Variants of a minibinder against restriction endonuclease subunit S

The target was restriction endonuclease subunit S from Corynebacterium.

Target sequence: MNRIEKLIEELCPNGVEYKPLGEVARIYRGKRFVKADMQESGIPCIHYGEIYTKYGTSATESISYLSEVRAKSLRFAHPNDVVMATAGETIEDIGKSVAWLGNEPIVIHDACYVISGEFDPKFTAYYFNSKAFKDQIRNKISSSKISSISTKNVAKTLFPILPIRIQEEISKTLELFEALEAELEAELEAELEARKKQYEFYRDQLLTFTERERERELGGHR

Starting binder sequence: SFLEELRKKFKKFTDLLFSLLLYGKGSKEKVKEYHEVFKSILPLFKKIVKEKGSKIFKEFVEIFES

Co-folded model of the target and the binder:
């Protein structure tokens, strides 16, 4: 039995309770802005497409920003909220989530929901990205031209009720998995760069050798 | 590749963990599968710790050793 299982047995001796998400969290939709509104500095924002392509499980800084004038009429997630993409091109995109760990409120696009509650935000994002959550929403996704799910259906999903300390231990463990993957990926990238430089060195050395052979033939005859 | 195999095992471990949290330990087959994935991951991490001495990998091994 691993450390997490032992901790659950000690703190939840009667098993893990679960409740509908809407009973333990507030869920609200962001407001529409367009990509043309987005800029390189200003008020931080998250566009739903960035959740699929740019963000991991959590973020302390945004990639995109809005002007103060534009942001004034929009909606915000706050530190420790979770932001979920709720519209996308494929069913697998729906539910993908990012824990907002920045120090300031962040504007949220209308194709996202904000989930706010008394939980560990990283744990919650990992849970929303898991098969256990995705299995609950798969039959509730509307798939006409754009896949989407309603706030009512997200609110009906089951959420595991765990002491915050257990949530933190689970998120810490899963973060170590991600850090391990990132470290191995960085090593592979460094190896590829080193091999590229090795190839360039030998290529250049061959060219220098060829020039020396040509010079020897032309200039060395006496 | 090793990284792709490791990613698959992490994904499966994570999915089994949340499945056990929500649906309980009533399925002996799922509990057995969870422990088999755990057993397959630990030797890979011990090898990495031995080769690289990474603090991240040492912390991971400590979590999973009883």

All structures and binding outcomes described here were computational predictions, and none came from an assay.

The first variant changed F to V at position 64, in binder helix 3, where the ring had touched target N2, T173 and F177. Against the target, it was predicted to perform on par with the starting design, which remained the parent sequence. Valine made no steady target contact, so the ring seemed dispensable in this background.

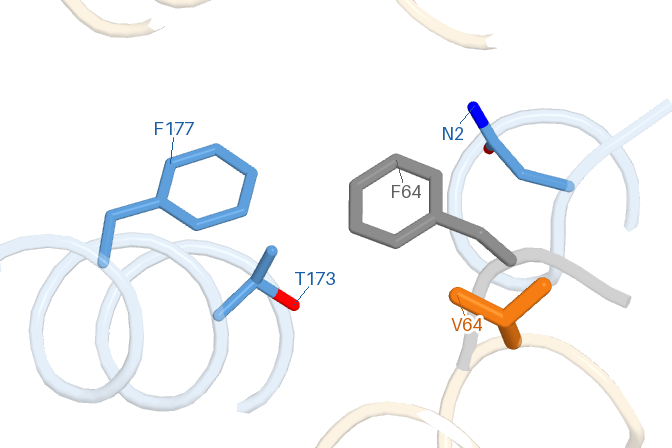
F to V at position 64, with the old side chain in gray, the new one in orange, and target N2, T173 and F177 in blue. Only one of the repeated predictions is pictured each time, with dashes for its possible hydrogen bonds; only those that persist from model to model count as bonds in the text.

The mutation E to D at position 59 shortened a helix 3 side chain lying against target L176. Per the model, it probably enhanced recognition, and it entered the parent sequence. Aspartate kept both the charge and the contact, so the contacts did not explain the gain.

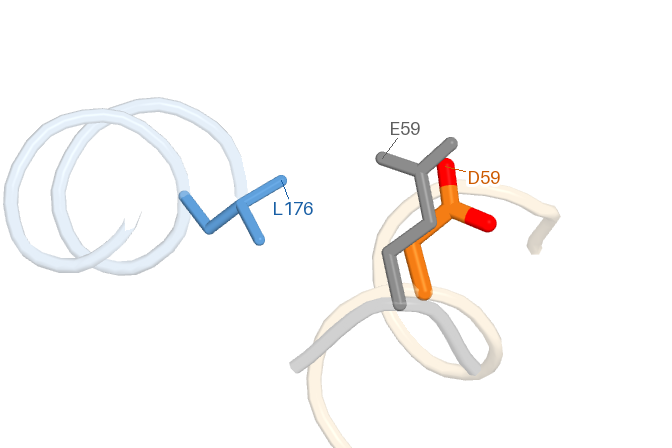
E to D at position 59, beside target L176.

Two helix 3 mutations came together: F to A at position 57, which had touched target L180 and L184, and F to M at position 60, which had touched target F177. Their predicted effect was to improve binding greatly, and both were carried forward. Binder A57 retained target L180, M60 met target L176 and F177, and binder I41 also reached F177. Removing two bulky rings may have let the helices settle together, although neither mutation could be credited alone.

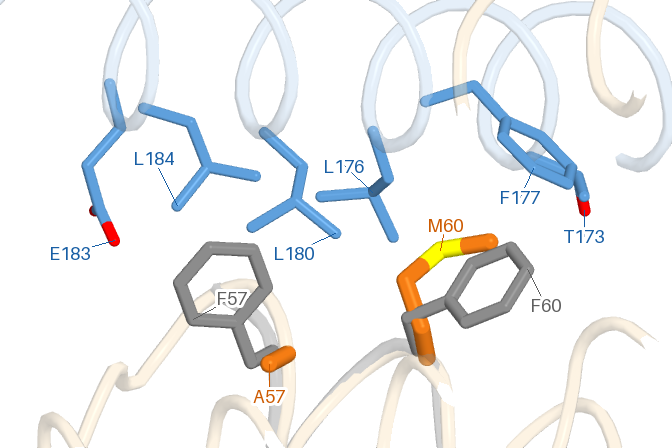
F to A at position 57 and F to M at position 60, with target L176, F177, L180 and L184.

In helix 1, L to F at position 6 was paired with F to V at position 18. The leucine had touched target L180, while the phenylalanine had sat among target F123, Y126, Y127, S130 and L174. This variant was predicted to perform far worse than the parent sequence and was set aside. Binder F6 spread across target F177, L180, E181 and L184, but V18 reached only target Y127, S130 and A132. An underfilled aromatic pocket was a plausible cause, though crowding at position 6 could have contributed.

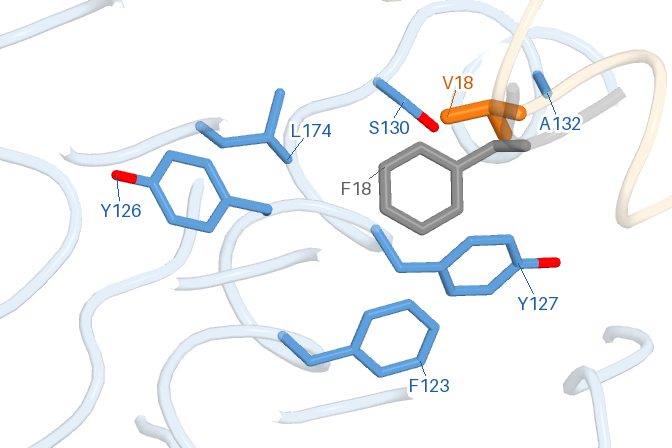
F to V at position 18, among target F123, Y126, Y127, S130, A132 and L174.

The mutation F to I at position 64 replaced a ring that now only grazed target T173 and F177. Per the model, it probably impaired recognition, and F64 stayed. Isoleucine found no lasting partner, suggesting that even light contact from the ring had value in the altered helix 3.

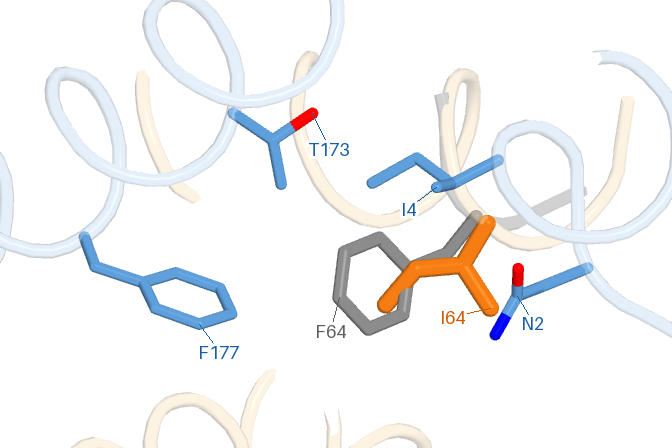
F to I at position 64, near target N2, I4, T173 and F177.

Another variant combined L to M at position 21, in helix 1 beside target L162, with M to S at position 60, beside target L176 and F177. It did essentially nothing to predicted binding and was not kept. Binder M21 added target I8, P160 and I170, plus a backbone hydrogen bond to target Y18, whereas S60 merely brushed target L176. A gain at one site may have offset a loss at the other.

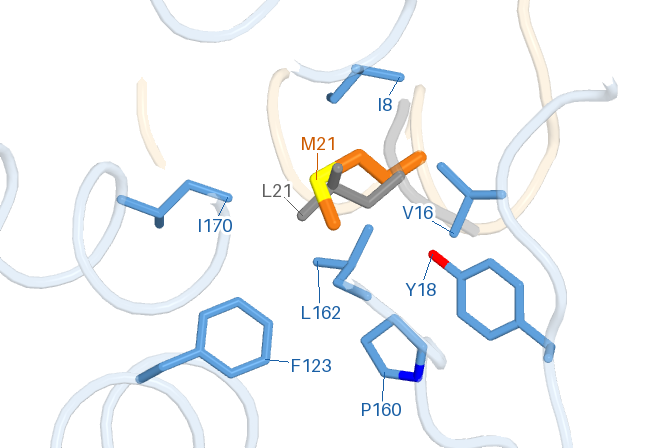
L to M at position 21, with target I8, Y18, P160, L162 and I170.

Next, I to R at position 48, in helix 2, accompanied I to T at position 56, in helix 3. The former isoleucine had touched target L180 and L184, the latter target L176, A179, L180 and E183. The variant was predicted to perform on par with the parent sequence, which was retained. Both new residues kept the nonpolar contacts, while arginine formed salt bridges with target E183 and E187 and threonine hydrogen-bonded to E183. Binder K52 lost its own bridge to target E187, so the pairings may largely have been traded.

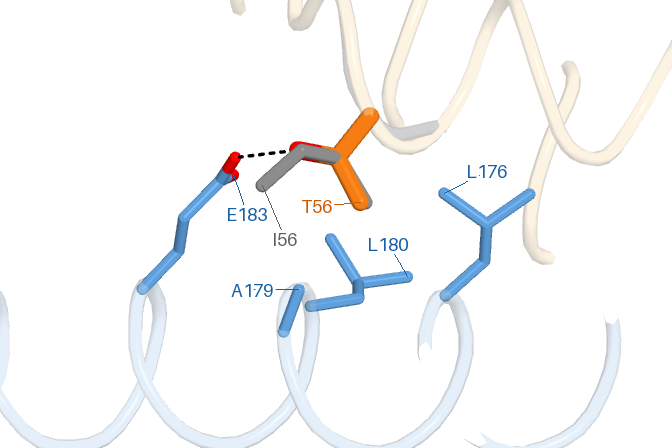
I to T at position 56, with target L176, A179, L180 and E183.

The mutation F to V at position 64 was then made in the current parent sequence, where the ring lightly touched target T173 and F177. Per the model, it probably impaired recognition this time, and it was dropped. Valine again had no steady contact, and binder A57 lost target L180. The ring may have mattered more once the phenylalanines at positions 57 and 60 were gone, an example of how a mutation's effect can depend on its background.

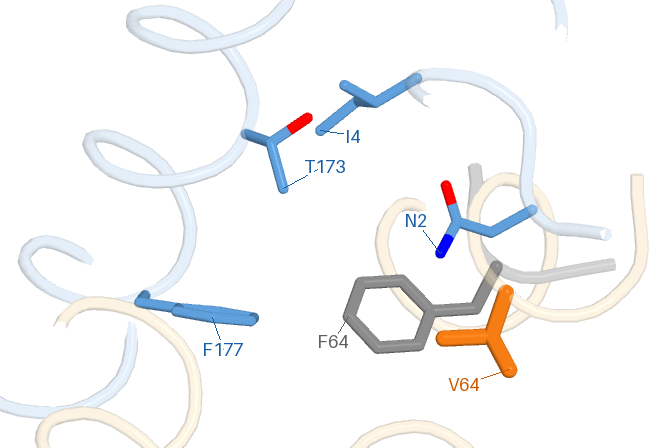
F to V at position 64, near target N2, I4, T173 and F177.

The mutation L to F at position 17 enlarged a helix 1 residue resting on target I170. Its computed effect on binding was essentially nil, and leucine stayed. The ring reached target I4 and I8 as well, but this wider contact brought no evident benefit.

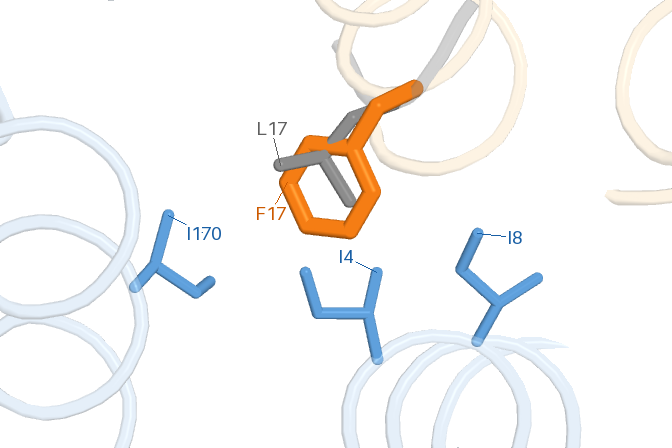
L to F at position 17, with target I4, I8 and I170.

Farther along helix 1, L to V at position 22 trimmed a side chain touching target Y18, Y127 and P160. In the model, this variant performed about as well as the parent sequence and was not adopted. Valine exchanged target Y18 for L158, and binder Y23 gained a hydrogen bond to the backbone of target A132, which perhaps compensated for the smaller side chain.

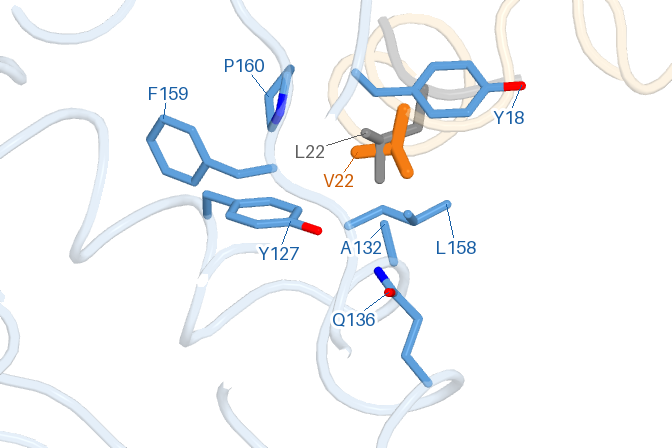
L to V at position 22, with target Y18, Y127, A132, L158 and P160.

The mutation S to N at position 54 altered a loop residue hydrogen-bonded to target E183. Per the model, it probably left recognition intact, and serine was retained. Asparagine bonded to the same glutamate, so either small hydrogen bond donor appeared adequate.

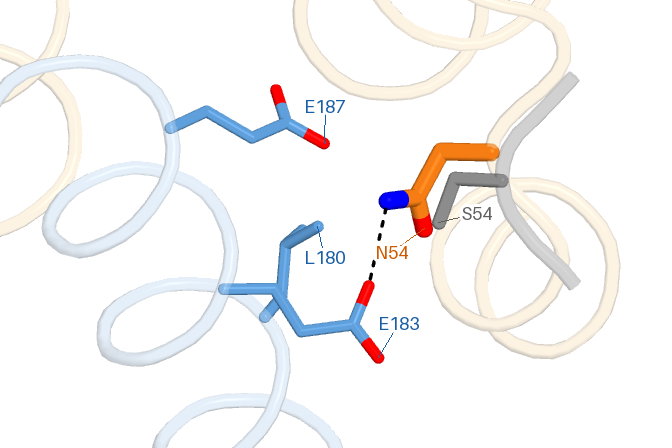
S to N at position 54, near target L180, E183 and E187.

The mutation D to A at position 15 removed a helix 1 carboxylate from a residue that had touched target K131 and hydrogen-bonded to its backbone. It made almost no difference to predicted binding and was not carried forward. Alanine had no steady target contact. Either the lost bond was worth little, or a new salt bridge from binder R7 to target E181 made up for it.

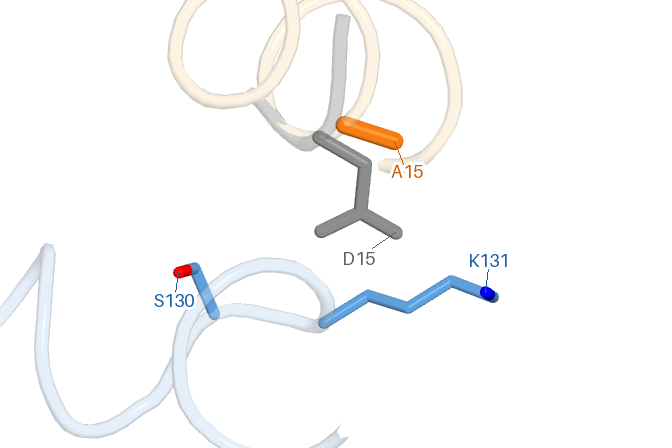
D to A at position 15, beside target S130 and K131.

The mutation A to M at position 57 lengthened the helix 3 residue facing target L180. Against the target, this variant was predicted to perform far worse than the parent sequence, so alanine stayed. Methionine reached target L180 and L184, as the original phenylalanine had, but binder F10 lost target L174 and E178, and binder I41 lost target F177. Those contacts had appeared when positions 57 and 60 were mutated together, suggesting that bulk at 57 disturbed the seating of the other helices.

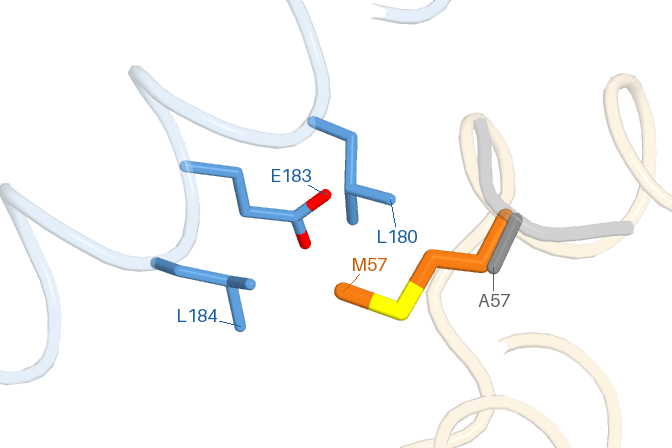
A to M at position 57, with target L180, E183 and L184.

The mutation F to H at position 10 replaced a helix 1 ring lying against target L174, F177, E178 and E181. Per the model, it probably enhanced recognition, and it joined the parent sequence. Histidine touched only target F177 and E181 but hydrogen-bonded to the latter. A polar ring likely suited this boundary between nonpolar and acidic surface.

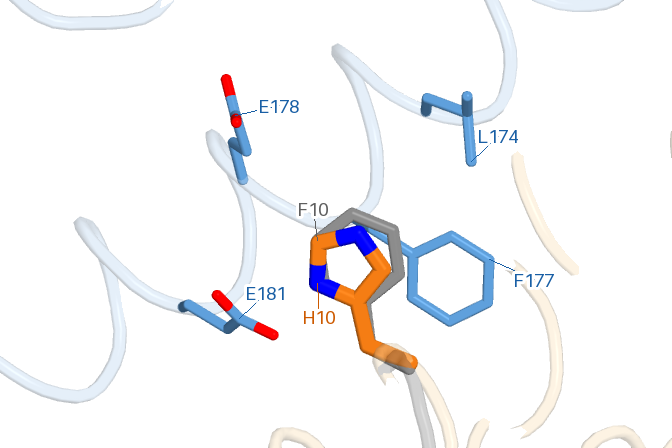
F to H at position 10, with target L174, F177, E178 and E181.

In helix 2, F to N at position 38 replaced a ring resting against target N2. Its predicted effect was to improve binding, and it was kept. Asparagine hydrogen-bonded to target N2, binder F64 gained contact with that residue, and binder I63 formed a backbone-to-backbone hydrogen bond with target R3. The smaller, polar side chain may have let the target's N-terminus draw closer.

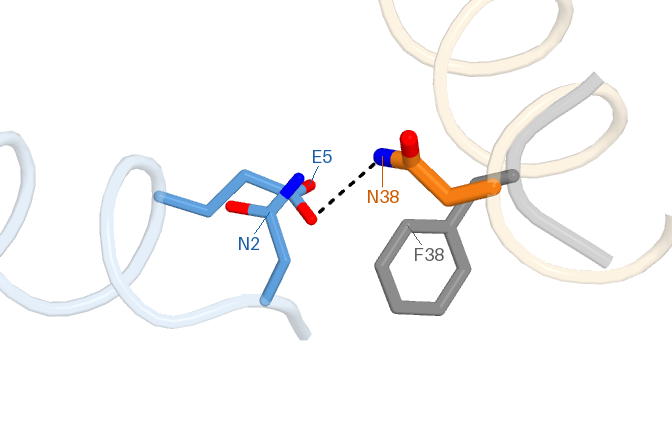
F to N at position 38, near target N2 and E5.

This variant was the best overall and was predicted to bind far better than the starting design, with a confidently modelled interface. It differed from the start by carrying H10, N38, A57, D59 and M60.

Final binder sequence: SFLEELRKKHKKFTDLLFSLLLYGKGSKEKVKEYHEVNKSILPLFKKIVKEKGSKIAKDMVEIFES

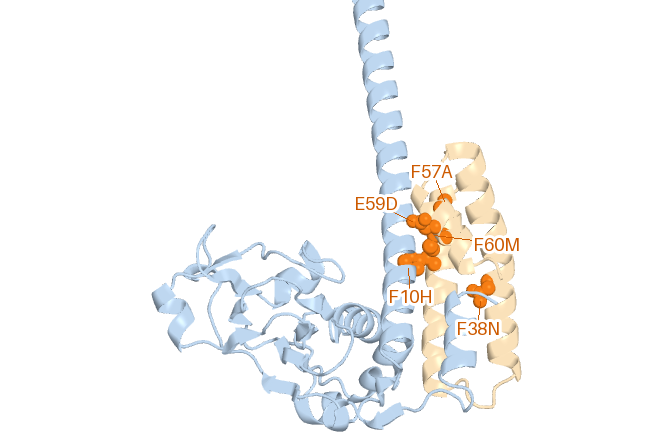
The whole final complex, with the target in pale blue, the binder in pale orange and the side chains that differ from the start as orange spheres.

The predictions favored a nonpolar binder face along target L174, L176, F177, L180 and L184, supplied by binder L3, L6, F13, I41, F45, I48, I56 and M60, with a small alanine at position 57. Binder F18 occupied the aromatic patch of target F123, Y126 and Y127, flanked by nonpolar residues at positions 17, 21 and 22. Where the target offered polar partners, the predictions favored hydrogen bonding: histidine at position 10 for target E181, asparagine at 38 for target N2, and serine or asparagine at 54 for target E183. Aspartate was preferred at position 59, for no clear structural reason.

The changes to avoid, by these predictions, were bulk at position 57, valine at 18 combined with phenylalanine at 6, and valine or isoleucine at 64 once helix 3 had lost its other interface rings. Extra contacts or salt bridges did not by themselves improve computed binding, which favored side chains matched in size and polarity to the target surface opposite them.